Side-chain substitutions in a minibinder against a DUF3010 protein

Our target is a DUF3010 domain-containing protein from Gammaproteobacteria: MRKICGIELKGHEAILTVLEKQNDDSFAVKAIDKKKIALKDSENRECIKEFKKEINDFFDTNDISKVCIKKRSKKGDFAGGADTFKMEAIIQDSDVEDVILISPQAISLYQKKNDADVPCELNKYQHDAYLTALTGAKK

Our starting design is a 67-residue minibinder: SPNFTPEEREARDEMTDEFMDFVIGILDKIEAEIKKIKSKKERKAAEEILSMLISISMMIEEILESQ

The site combines the target's helical residues Q105, A106, S108, L109, K112 and K113 with its loop residues K71, K75 and S103. Two binder helices face this small, lysine-flanked patch. Every residue I mention above number 67 is the target's, and the rest are the binder's.

All structures here, and every gain, loss or tie in binding, are computed rather than measured. Each candidate is compared with the parent sequence, the best design so far, and its substitutions carry forward only if it does better.

We begin with S57->Y/E61->W, which the model says greatly weakens the interface. On helix 2, tyrosine only grazes L109, where serine packed. Tryptophan lies against S103, Q105 and A106 but gives up the hydrogen bond to S103, and the binder's I24 loses L109. Two large rings may be more than this patch can accommodate.

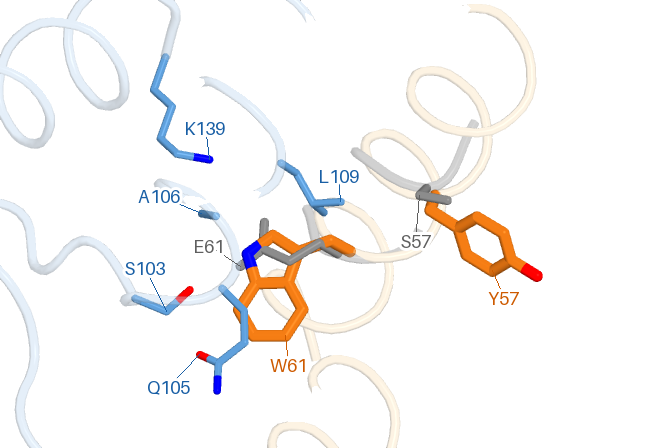
S57->Y/E61->W near target S103, Q105, A106 and L109, with old side chains gray, new ones orange and target residues blue. In every panel, a dashed line is a polar contact in that particular model; the text counts only contacts that most of the models share.

Next is E10->P/E61->M/E65->D, whose predicted binding is weaker than the parent's. Proline removes the salt bridge to K75 and may disturb helix 1. Methionine packs against Q105 and A106 without the S103 hydrogen bond, while D65 finds no lasting partner. We cannot separate their effects.

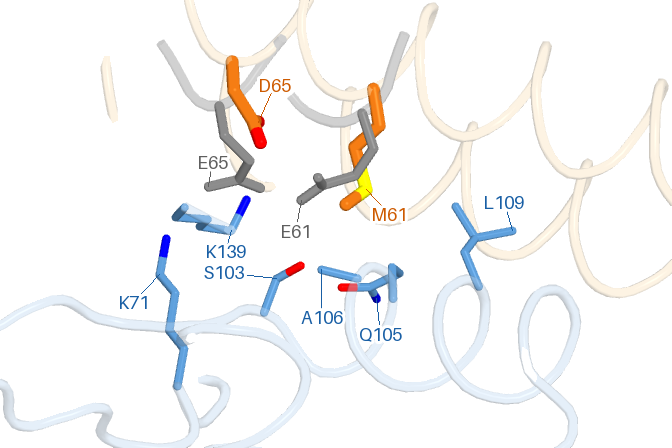
E61->M/E65->D near target S103, Q105, A106 and L109.

For D17->A, the affinity prediction points up. Aspartate on helix 1 rested against Q105, which alanine hardly reaches, and salt bridges appear elsewhere, from E31 to K112 and from E65 to K71. Alanine favors helices and may spare the cost of stripping water from an unpaired charge. This candidate becomes the parent sequence.

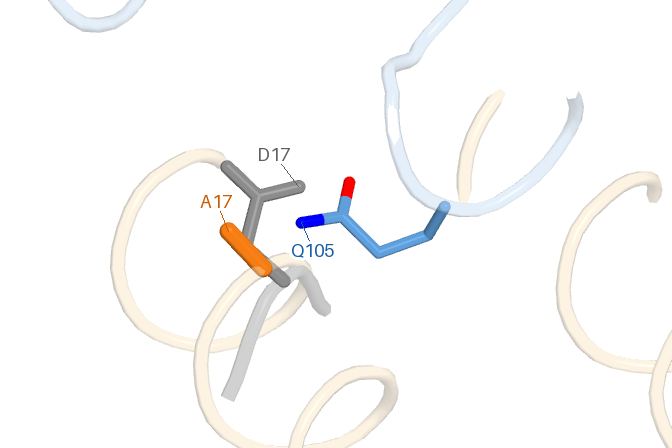
D17->A beside target Q105.

As a result of A17->G/D21->F/E61->K, predicted affinity drops sharply. Glycine gains a backbone hydrogen bond to Q105, but phenylalanine loses the hydrogen bond and packing that D21 had there. K61 still bonds to S103, although its positive charge probably suits this lysine-rich site poorly.

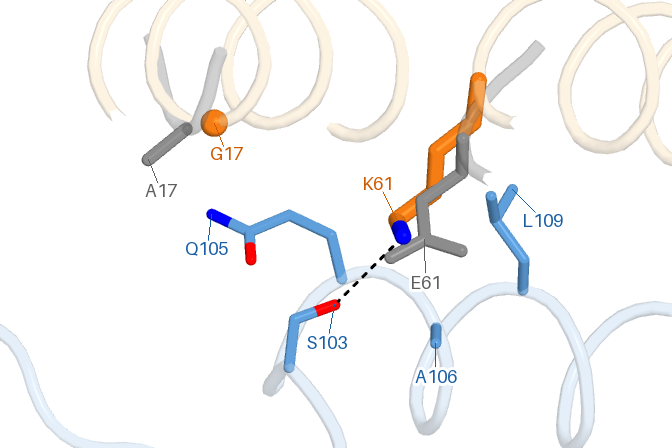
A17->G/E61->K near target S103, Q105, A106 and L109.

The model says A17->V/M58->Q/E62->D severely weakens binding. It cannot place this candidate reliably, so we have only the old contacts to go on. M58 lay against L109 and K113, and E62 paired with K139. Exchanging that greasy methionine for a polar amide is one plausible cause.

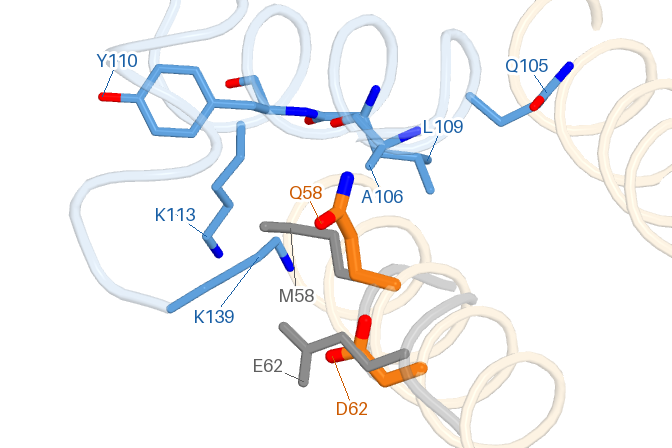
M58->Q/E62->D laid onto the parent's pose, near target L109, K113 and K139.

With E10->S/L27->A/E65->D, modelled binding is far weaker than the parent's, and the binding geometry is uncertain. In the parent, E10 pairs with K75 and E65 with K71, and shorter side chains could forfeit both bridges. L27, on helix 1, only skims L109, so any cost there may involve the binder's own fold.

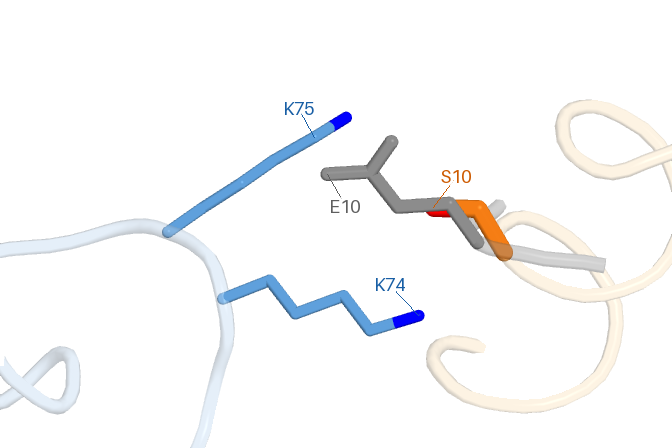
E10->S with target K74 and K75.

For L27->Q/S55->D, the affinity estimate is well down. No dependable complex emerges to explain why. The substitutions put a polar group in place of leucine and replace the helix 2 serine that hydrogen-bonded to K113. Offering that lysine an acid is apparently not enough in this combination.

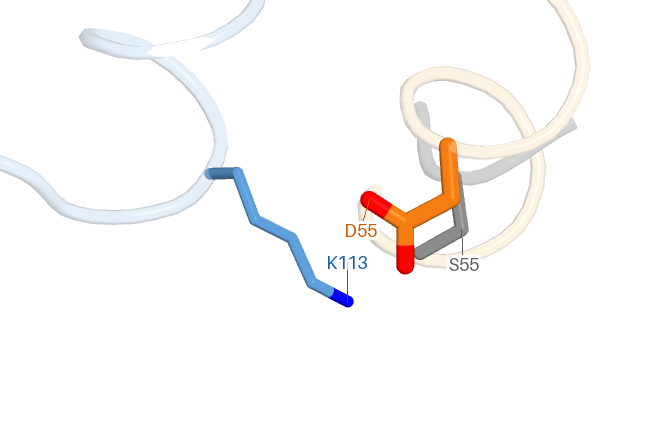
S55->D laid onto the parent's pose, beside target K113.

Following L50->D/E61->L, predicted affinity increases. Leucine 61 packs across Q105, A106 and L109, and E65 takes over the S103 hydrogen bond, although the E62 and E65 salt bridges go. Position 50 has no stable target contact before or after. A nonpolar fit at 61 is therefore the likelier explanation, though neither change is tested alone. Both enter the parent sequence.

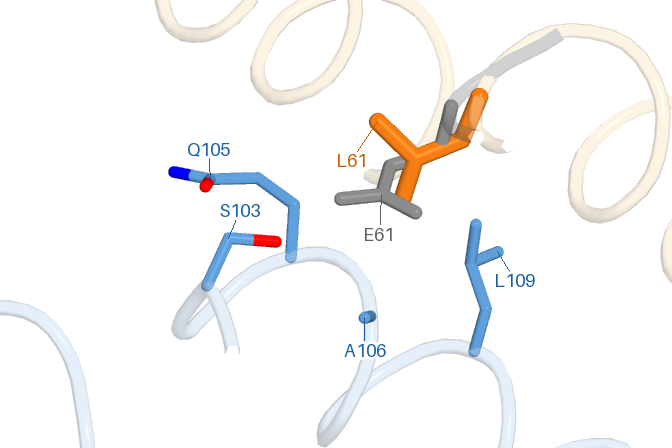
E61->L against target S103, Q105, A106 and L109.

According to the model, I24->H/M58->R/L61->V weakens the interface drastically. All three original side chains packed against L109, I24 from helix 1 and the others from helix 2. There is no trustworthy new structure, but making one polar, one charged and one shorter presumably dismantles that hydrophobic cluster.

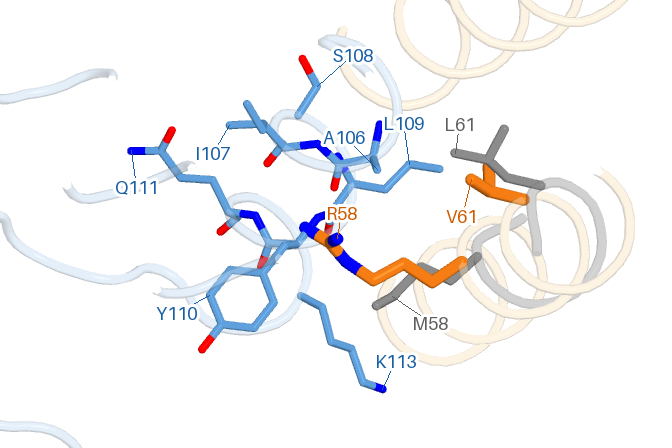
M58->R/L61->V laid onto the parent's pose, near target A106, L109 and K113.

Now consider I54->L, whose computed binding is weaker than the parent's. This helix 2 residue keeps K112 and K113 and even adds L109, but nearby S51 loses its hydrogen bonds to K113. Moving the side chain's branch point seems to unsettle the neighboring polar contacts.

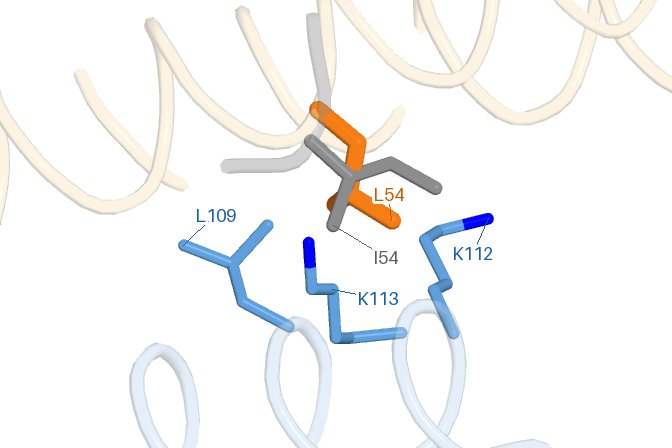
I54->L among target L109, K112 and K113.

For D28->K/I54->V, the predicted affinity goes down. Valine still rests against K112 and K113, but reversing the charge at 28, on helix 1, removes a salt bridge to K112. Repulsion between the lysines is a reasonable suspect, though the smaller valine may contribute.

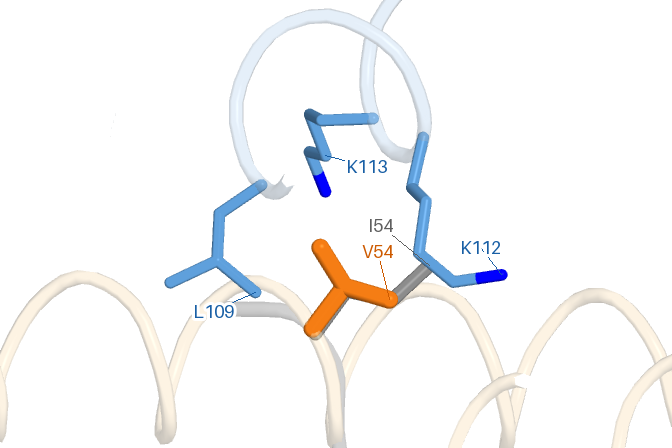
I54->V among target L109, K112 and K113.

As a result of L27->K/D28->N, expected affinity falls steeply. L27 packs against K112 in this parent, whereas lysine scarcely meets it. Asparagine reduces the K112 salt bridge to a hydrogen bond. Both changes make the binder more positive beside a target lysine, which probably hurts.

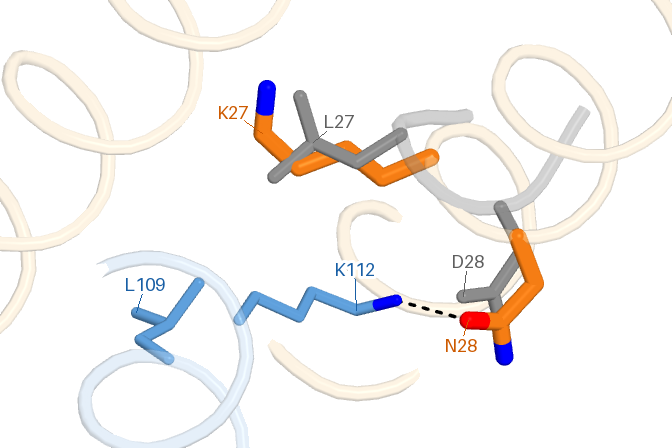
L27->K/D28->N near target L109 and K112.

The model says E10->Y/A17->Y/M20->Y leaves a much weaker interface. These helix 1 tyrosines do find partners: Y10 meets K74, Y17 reaches K71, S103 and Q105, and Y20 adds L109. Yet the K75 salt bridge goes, along with D21's packing against Q105 and S51's backbone bond to K113. The extra bulk may displace more useful contacts.

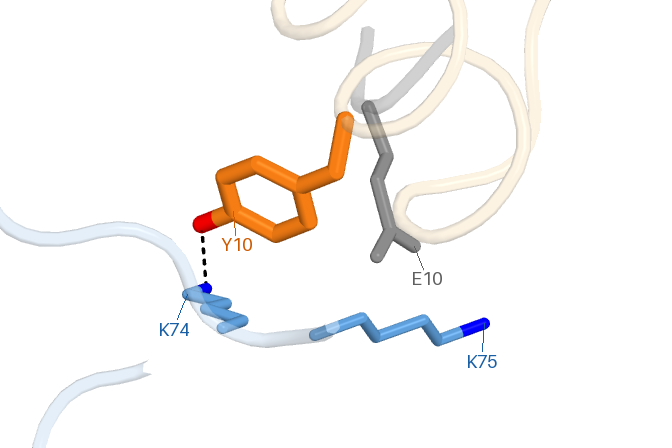
E10->Y with target K74 and K75.

Turning to E10->Q/A17->N/L27->E, we find predicted binding far below the parent's. Glutamine loses the K75 salt bridge, though E14 picks one up. N17 packs against Q105, and E27 stays against K112 while E31 loses its packing there. These modest shifts do not readily explain so large a drop.

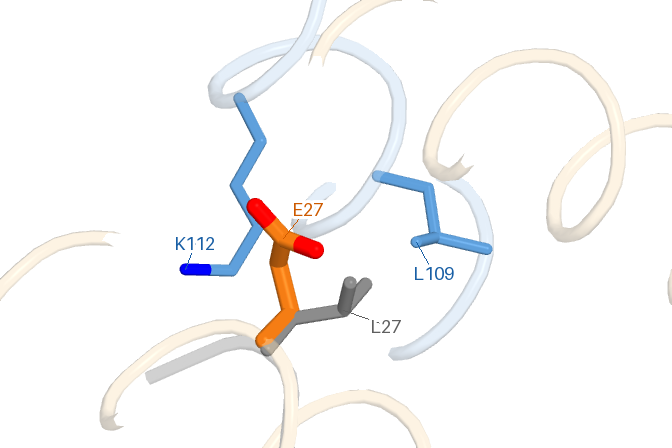
L27->E near target L109 and K112.

For R12->H/S51->D/S57->A, the affinity forecast is up. At 51, hydrogen bonds to K113 give way to packing and a salt bridge. A57 keeps serine's contact with L109, and position 12 has no persistent target partner either way. The new charge pair is an attractive explanation, but alanine could also steady helix 2. All three join the parent sequence.

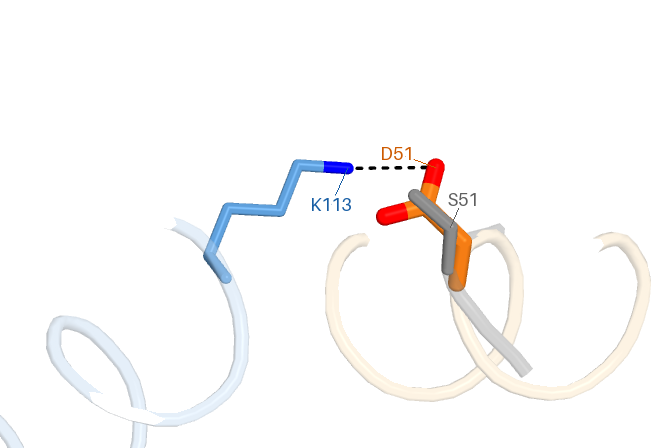
S51->D beside target K113.

With I24->E, computed affinity decreases sharply. Isoleucine packed against Q105 and L109, while glutamate merely brushes those residues, S108 and K112. Because this substitution comes alone, it is good evidence that position 24 needs nonpolar packing, even with a lysine nearby.

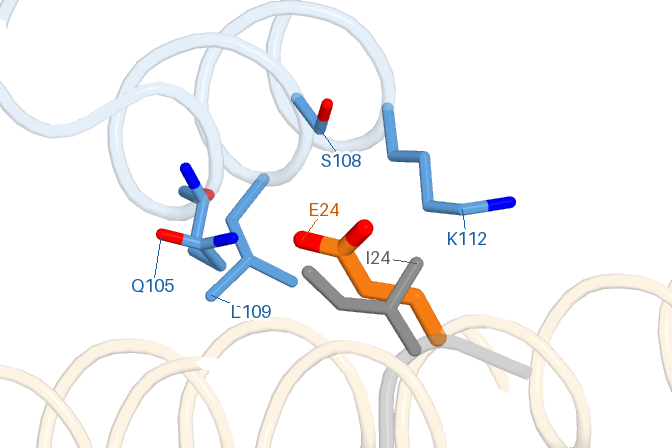
I24->E among target Q105, S108, L109 and K112.

The model says E10->D/M20->L leaves binding about the same. Aspartate pairs with K74 in place of K75, and leucine sits against Q105 as methionine did. Each keeps its chemical character, which probably explains the tie. The parent sequence stays.

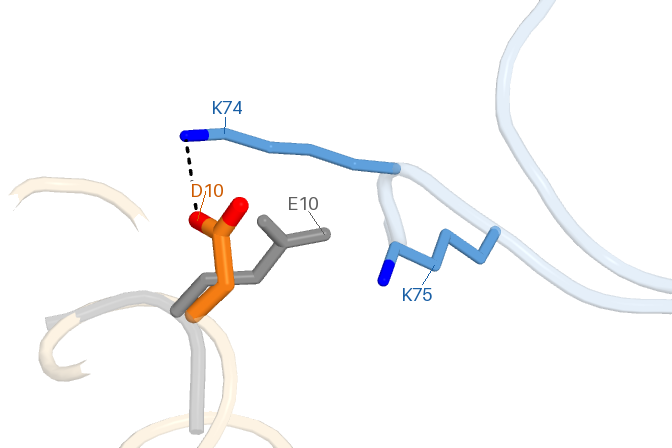
E10->D with target K74 and K75.

The candidate A17->G/D28->H/S55->Y has predicted binding much weaker than the parent's. Histidine packs against K112 and hydrogen-bonds to it, but the salt bridge is gone, and tyrosine loses serine's hydrogen bond to K113. Glycine, like alanine, hardly contacts Q105 and may loosen helix 1.

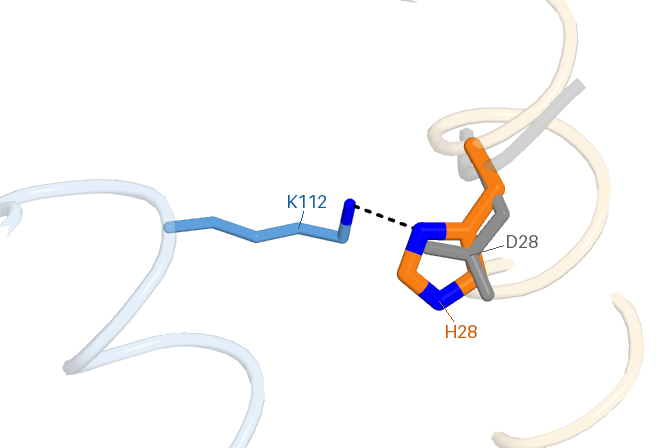
D28->H beside target K112.

The best design overall carries R12->H/D17->A/L50->D/S51->D/S57->A/E61->L. It is predicted to bind far better than the start, and its interface is modelled with confidence.

Here is its sequence: SPNFTPEEREAHDEMTAEFMDFVIGILDKIEAEIKKIKSKKERKAAEEIDDMLISIAMMILEILESQ

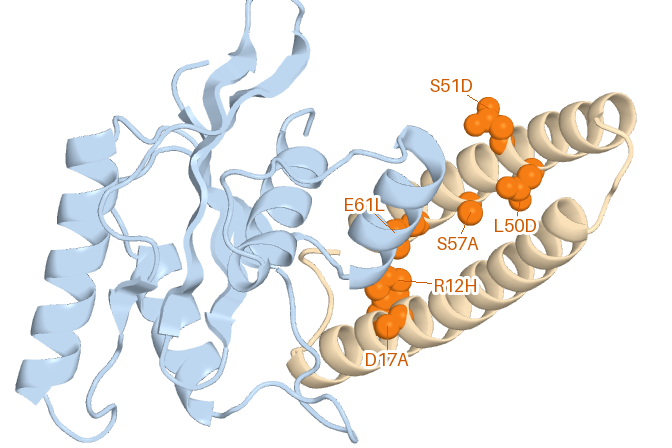
The whole final complex, with the target pale blue, the binder pale orange and side chains that differ from the start as orange spheres.

So what does this target want? The predictions favor a nonpolar center around its L109 and neighboring residues, supplied by the binder's I24, A57, M58 and L61. They prefer isoleucine to leucine at 54 and alanine to aspartate at 17. Target Q105 is met by a hydrogen bond from D21 and by methionine or leucine at 20.

Around that center, they favor acids facing the target's lysines: E10 and E14 for K75, D13 for K71, D28 and E31 for K112, and D51 for K113. L27 adds packing against K112, while S55 and E65 hydrogen-bond to K113 and S103, respectively.

The clearest thing to avoid is a charge like glutamate's at 24. With less certainty, since those substitutions come in groups, the predictions also argue against polar residues at 27 or 58, losing the acid at 28, adding positive charge at the interface, and crowding it with aromatic rings.